The target was a plasmid stabilization protein from Alphaproteobacteria, possibly a single domain of it, with the sequence: MKIVFLEATTRDILWFRYYYRSVFPEGSAKAAAHLKGIQRTLAANPYAGHKSEACENVRELSITRTPFTLIYRVAPTRIEVLRLWDTRQGNGF

The starting design was a minibinder of 91 residues: MDREELREIYLFFGEIFGVDEEDFLRVGDEYPDVRRVMREALRKIKEGKLTEREADEVLLLIFQAVMQVLSGDSEEERKRALRKAEEVINQ

The two are predicted to dock like this:
């Protein structure tokens, strides 16, 4: 199944890139590999994440060994990533 | 020339999102709106008119438009991402 990162993820992805360029560069290569790997997992198994308590039809899948979680939904023909969420920043960041 | 510049855009985000380089380049070849914004972004970057953060934002928005095409999806989402990239380019 195809994966689409929706526009709302733009700031999240910029934060992810900044974090691994400036804050924790030692984790950069592994974080990129884990993000790539989790996308393969979702493409093969769209329901791998757990249901979100906050929102109906939304799922969450933590990216191994990072503080980031993919927040997504399964649409009829695609997986739509709603957020790449840094769990340490709380809401809005 | 144009293809080598497009490959440089690809290297920023393609590795992170697992997008095939050939697919990325094909979108740039087949979608004039995407290609036009790619060219304008690269021109502004070469002229030194964008900060590093602005350049990253513009390139990411272009990459998101490419991902909309590759998913076989909404022209509206592609065009929205491109419009936002143009807003950053033209600030």
């Amino acid at each position: 199944m195809k994966i689409v990162f929706l526009e709302a993820t733009t700031r999240d992805i910029l934060w992810f890139r900044y974090y691994y360029r400036s804050v924790f560069p030692e984790g950069s290569a592994k974080a990129a590999a884990h993000l790539k790997g989790i996308q393969r997992t979702l493409a093969a198994n769209p329901y791998a994440g757990h249901k979100s308590e906050a929102c109906e039809n939304v799922r969450e899948l933590s990216i191994t060994r990072t503080p980031f979680t993919l927040i997504y939904r399964v649409a009829p023909t695609r997986i739509e990533v709603l957020r790449l969420w840094d769990t340490r920043q709380g809401n809005g960041f | 020339m144009d293809r080598e510049e497009l490959r440089e855009i690809y290297l920023f985000f393609g590795e992170i999102f697992g997008v095939d380089e050939e697919d990325f380049l094909r979108v740039g070849d087949e979608y004039p709106d995407v290609r036009r914004v790619m060219r304008e972004a690269l021109r502004k970057i070469k002229e030194g008119k964008l900060t590093e953060r602005e350049a990253d934002e513009v390139l990411l928005l272009i990459f998101q438009a490419v991902m909309q095409v590759l998913s076989g999806d909404s022209e509206e989402e592609r065009k929205r991402a491109l419009r936002k990239a143009e807003e950053v380019i033209n600030q």

The site on the target combined strand residues, including V4, F5, R78 and E80, with helical surfaces running from E7 to R21 and from A32 to R40. It offered nonpolar side chains, such as F5, I13, L14 and L35, alongside basic ones, such as R17, R21, K36 and R40.

All structures and outcomes described here were predicted by computation, and none was measured. In each round, a variant was made from the best design so far, called the baseline, and compared with it. Mutations always refer to the binder.

## Round 1: F12L+D56P

The starting design could not be placed reliably on the target, so neither F12 in binder helix 1 nor D56 in helix 4 had assignable contacts. F12L+D56P ranked worse and was dropped. Its placement was also uncertain. Proline often disrupts helices, but the effects of the two mutations could not be separated.

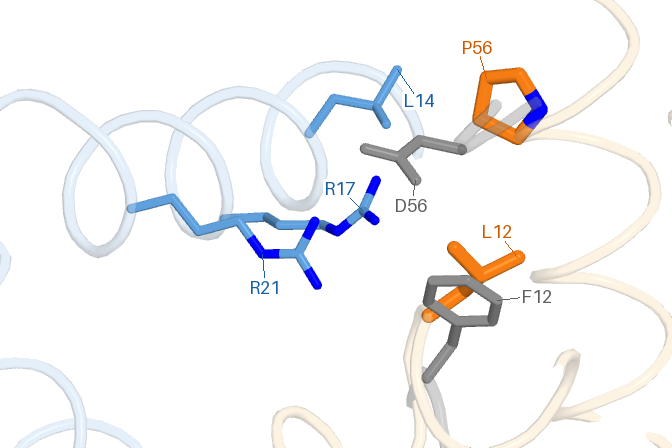
F12L+D56P is shown with target L14, R17 and R21, with old side chains in gray, new ones in orange and target residues in blue. In every panel, a dashed line is a polar contact in that particular model; the description keeps to bonds found in a majority of the models.

## Round 2: L60M

L60M replaced a branched side chain in helix 4, its partners undefined, with a more flexible one. The exchange was computed to be unfavorable. No dependable model of the complex emerged to explain why.

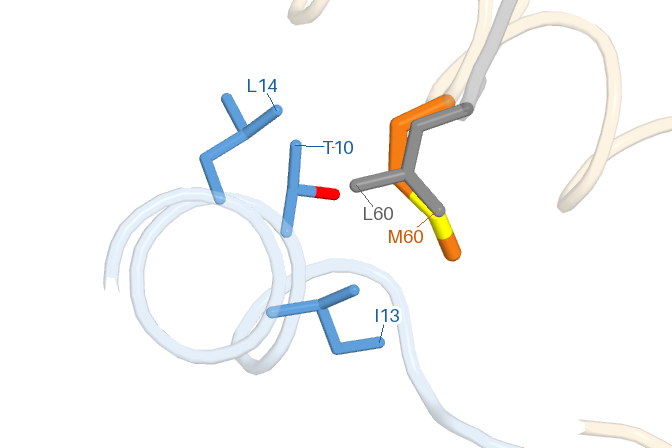
L60M is shown with target T10, I13 and L14.

## Round 3: L60K

L60K put a positive charge in place of the same leucine. It ranked worse, leaving the starting design as the baseline. The binding geometry remained unresolved, so contacts could not account for the preference for leucine.

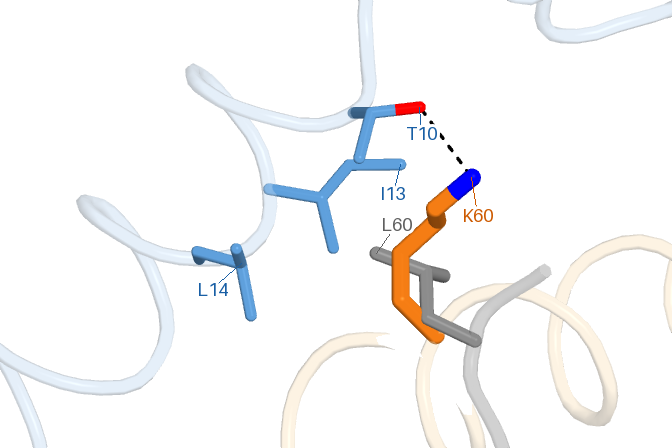
L60K appears alongside target T10, I13 and L14.

## Round 4: G18D

G18D added an acidic side chain in the loop after helix 1, where glycine had no assignable partner. This variant ranked far better and became the baseline. The binder now had a well-defined position, in which D18 lay against target Q39 and R40, making a backbone hydrogen bond to Q39 and a salt bridge with R40. Pairing a carboxylate with this basic part of the site probably helped to anchor the loop.

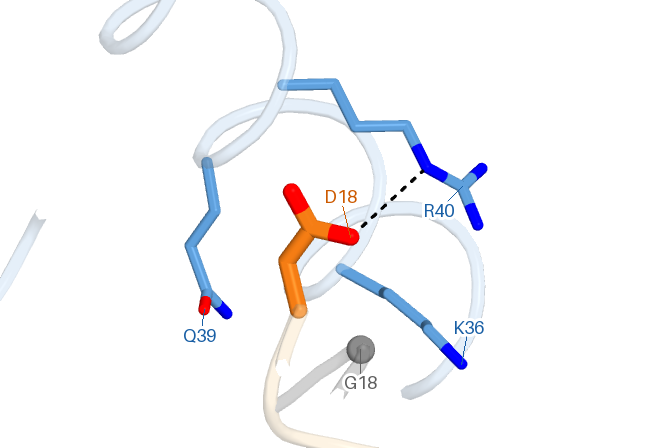
G18D is shown with target K36, Q39 and R40.

## Round 5: S71E

Binder S71, in helix 4, rested against target R78 and hydrogen-bonded to it. S71E was computed to be strongly unfavorable and was discarded. The glutamate only grazed target K2, I3 and V4. In addition, binder Q64 lost its hydrogen bond to target T9, and binder M67 lost contact with target V4 and F5. Although an acid might seem a natural partner for R78, the longer, charged side chain apparently fitted poorly and disturbed neighboring contacts.

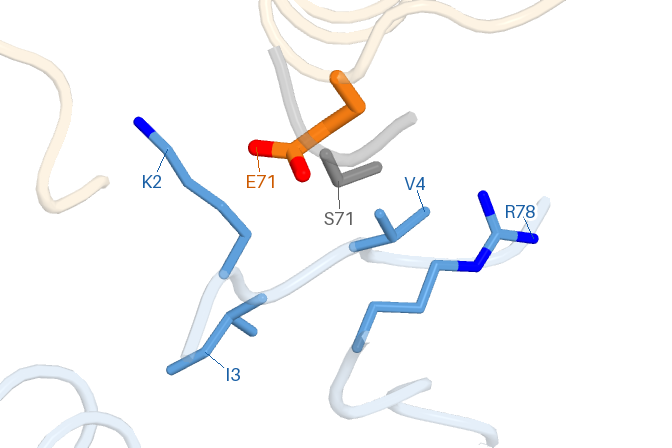
S71E is shown with target K2, I3, V4 and R78.

## Round 6: E52Q

E52Q neutralized a helix 4 glutamate that formed a salt bridge with target R21. The ranking hardly moved, and E52 was retained. Glutamine still lay against R21 without the charge pairing, which suggested that this salt bridge contributed little.

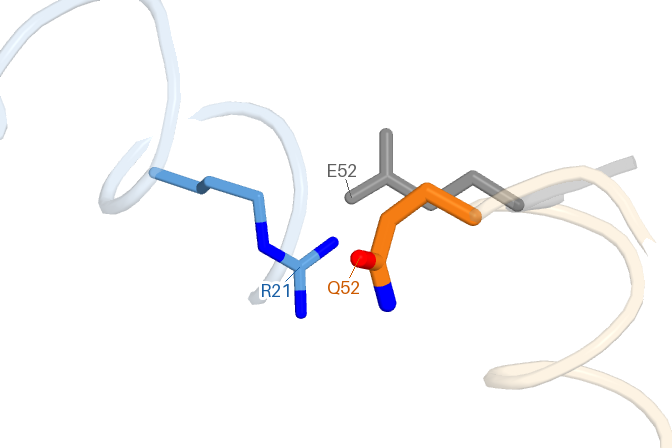
E52Q appears with target R21.

## Round 7: F12I+F17W

Binder F12 made a backbone hydrogen bond to target R17, while F17, in the loop after helix 1, sat against target F5 and I13. F12I+F17W ranked far worse, and neither mutation was kept.

I12 merely brushed target R17, whereas W17 still reached F5 and I13. Binder I16 and M67 lost contact with target R17 and V4, respectively, although binder D73 gained contact with target R78. A β-branched residue may have distorted helix 1, or the larger ring may have crowded the loop, but the pair did not isolate either effect.

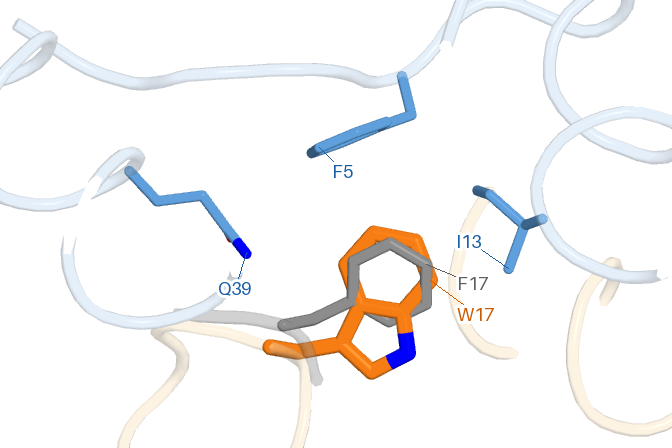
F17W is shown with target F5, I13 and Q39.

## Round 8: S71T

S71T added a methyl group to the serine that hydrogen-bonded to target R78. It was computed to be about neutral, so the baseline kept serine. Threonine preserved the bond and also touched target K2 and V4, while binder L61 gained contact with target T10. Taken with S71E, this suggested that the position accommodated a small, uncharged side chain more readily than a long acidic one.

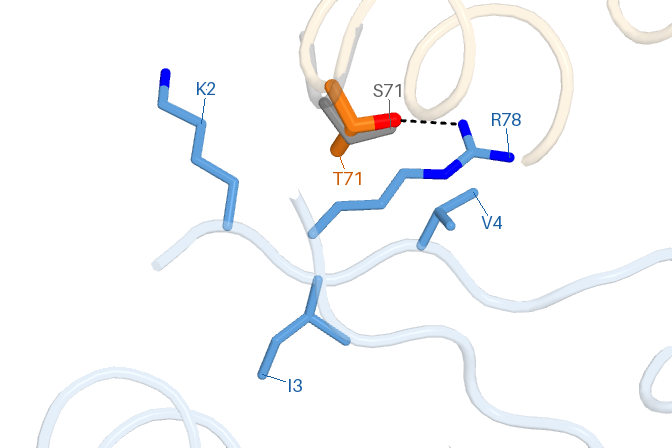
S71T is shown with target K2, I3, V4 and R78.

## Round 9: E57M

E57, in binder helix 4, leaned on target L14, and E57M offered that leucine a nonpolar neighbor. The variant ranked level with the baseline and was not adopted. Methionine made the same contact, so the methylene groups of glutamate may already have supplied the useful packing.

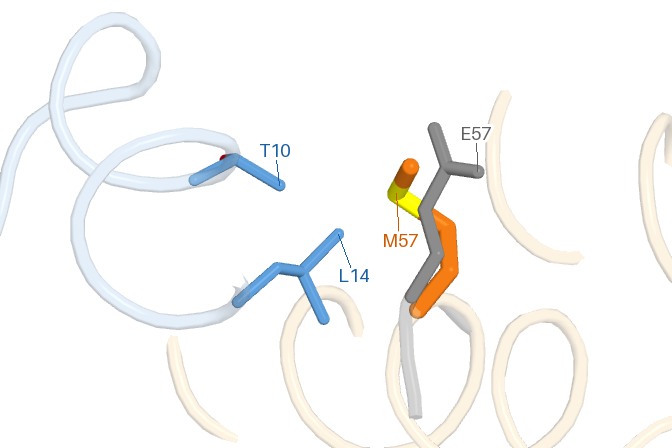
E57M appears alongside target T10 and L14.

## Round 10: E15D+S74Y

Binder E15, in helix 1, only skimmed target A32 and K36, and S74, in the loop after helix 4, had no consistent partner. E15D+S74Y was computed to be favorable, and both mutations entered the baseline.

D15 formed a salt bridge with target R17, while Y74 lay against target R78 and hydrogen-bonded to target T77. Binder I16 shifted from target F16 and R17 to A32, and binder D56 met target L14. The new charge pair, the added aromatic surface or both could have produced the gain, since neither mutation was tested alone.

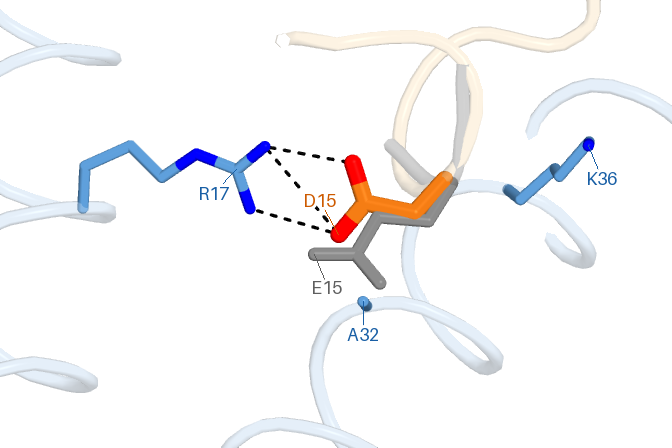
E15D is shown with target R17, A32 and K36.

## Round 11: Q64L

Q64, in binder helix 4, hydrogen-bonded to target T9 and T10 and to the backbone of target L6. Q64L left the ranking essentially unchanged, and glutamine stayed. Leucine made only glancing contacts in the same area, while binder D56 and S71 lost their packing against target L14 and R78, respectively. Burying a polar group costs it its bonds to water, which may explain why the glutamine's hydrogen bonds gave little net advantage.

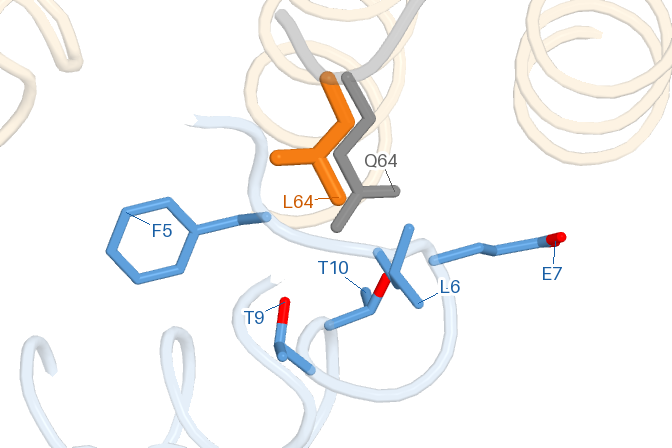
Q64L is shown with target F5, L6, E7, T9 and T10.

## Round 12: Q68Y

Q68Y placed an aromatic ring in helix 4, where glutamine had touched target V4 and hydrogen-bonded to target R78. The variant ranked better and was carried forward.

Y68 kept the V4 contact, and both it and binder Q64 gained hydrogen bonds to the backbone of target F5. Binder L61 and Y74 also reached target T10 and V4, respectively. In exchange, binder D56 parted from target L14, M67 from target V4, and S71 lost its hydrogen bond to target R78. Closer engagement of the target strand probably outweighed these losses.

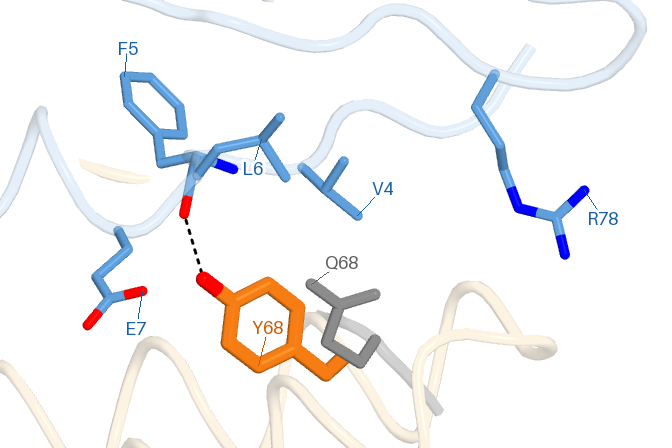
Q68Y appears with target V4, F5, L6, E7 and R78.

## Round 13: F13W

F13W enlarged a ring in helix 1 that rested on target R17. The computed effect was negligible, and F13 remained. Tryptophan extended to target I13 and L14 as well as R17, but the cost of accommodating it may have offset the wider contact.

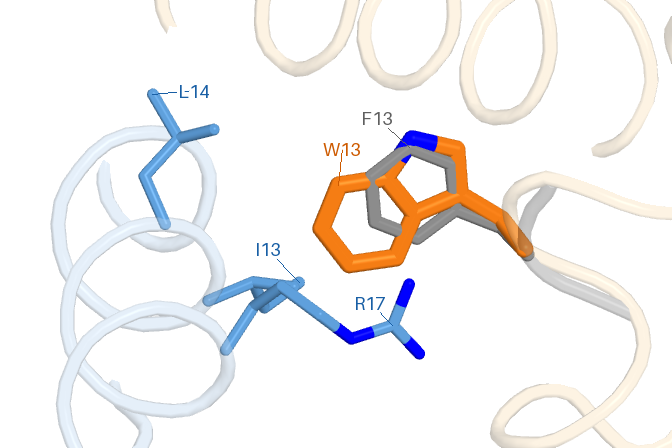
F13W is shown with target I13, L14 and R17.

## Round 14: F17Y

F17Y added a hydroxyl to the loop phenylalanine that contacted target F5 and I13. It was computed to be unfavorable and was set aside. Tyrosine retained F5 but lost I13, which binder I16 now touched, and binder Q64 lost its hydrogen bonds to the backbone of target F5 and L6. A polar tip probably suited this nonpolar patch poorly and shifted the surrounding interface.

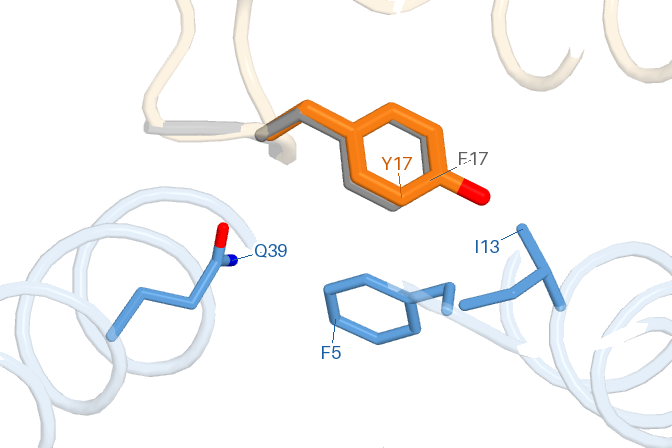
F17Y is shown with target F5, I13 and Q39.

## Round 15: D15F

D15F substituted a nonpolar ring for the helix 1 aspartate that paired with target R17. The variant ranked far worse, so D15 was kept. Phenylalanine settled against target A32, binder D56 took over the salt bridge with R17, and binder Y68 lost its hydrogen bond to the backbone of target F5. Position 15 thus appeared to suit an acid better than a bulky ring, although lost charge and added bulk could not be told apart.

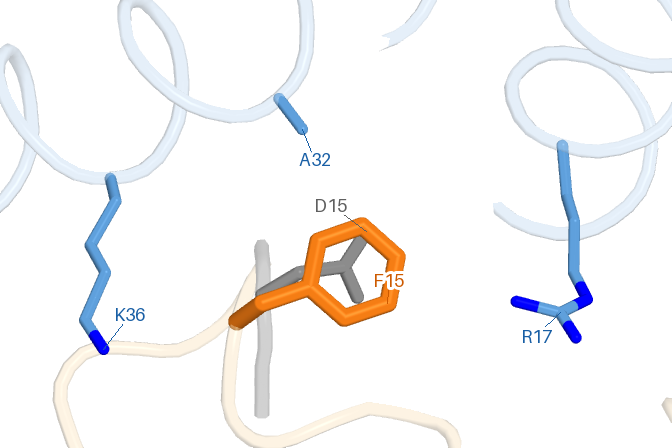
D15F appears alongside target R17, A32 and K36.

## Round 16: K84R

K84, in binder helix 5, formed a salt bridge with target E7. K84R ranked about the same, and the baseline was unchanged. Arginine found no lasting partner on the target, implying that this charge pair was dispensable.

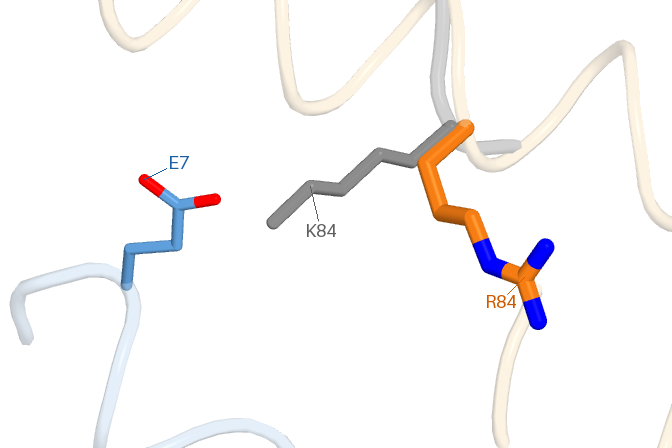
K84R is shown with target E7.

## Round 17: F17N

F17N exchanged the ring lying against target F5 and I13 for a small polar amide. The mutation was computed to be highly unfavorable and was rejected.

Asparagine made only slight contact with target K36. Its binder neighbor D18 lost both its backbone hydrogen bond to target Q39 and its packing against R40, while binder I16 moved from target A32 to I13. Binder F12 gained packing against target R17, but binder R53 came close to the like charge of target R11. The phenyl ring had probably both covered the nonpolar patch and held the loop in place.

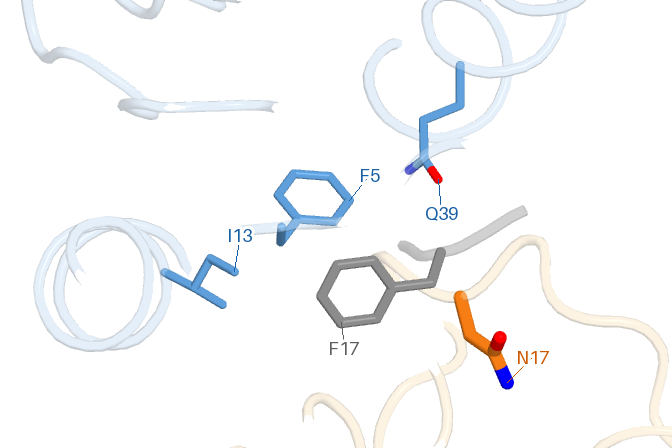
F17N is shown with target F5, I13 and Q39.

## The final design

The best design carried E15D+G18D+Q68Y+S74Y. It ranked far better than the start, and its interface was predicted with confidence.

Its sequence was: MDREELREIYLFFGDIFDVDEEDFLRVGDEYPDVRRVMREALRKIKEGKLTEREADEVLLLIFQAVMYVLSGDYEEERKRALRKAEEVINQ

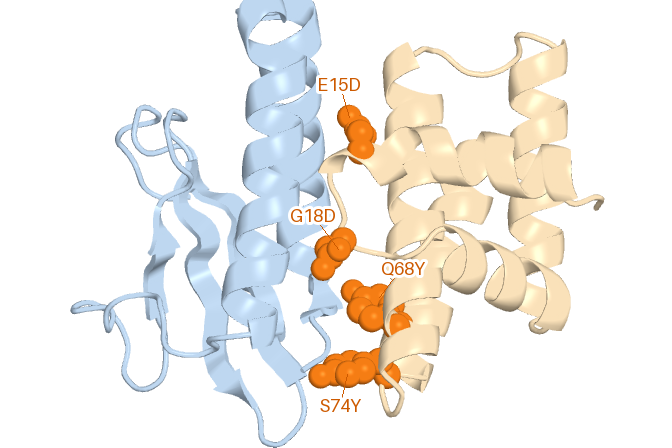
The final complex is shown with the target in pale blue, the binder in pale orange and the side chains that differ from the start as orange spheres.

## What the predictions favored

Around the end of binder helix 1, the predictions favored short acids flanking nonpolar residues. D18, which gave the largest gain, engaged target Q39 and R40, and D15 paired with target R17. Between them, binder I16 covered target A32 and L35, and F17 covered target F5 and I13. Phenylalanine was preferred at position 17 over tyrosine and especially asparagine, while tryptophan fared badly in its only test, alongside F12I.

In and after helix 4, the preferred binder set L60 against target T10, I13 and L14, and Y68 against target V4 and the backbone of F5. Y74, favored together with D15, lay across target V4, L6, R78 and E80 in the final model. Position 71 accepted serine or threonine, and positions 13, 52, 57, 64 and 84 each tolerated the substitution tried, even where it removed a salt bridge or hydrogen bond.

The predictions argued against a polar side chain at binder position 17, a bulky nonpolar ring at 15 and glutamate at 71. With less structural support, they also disfavored methionine or lysine at 60 and the combination F12L+D56P.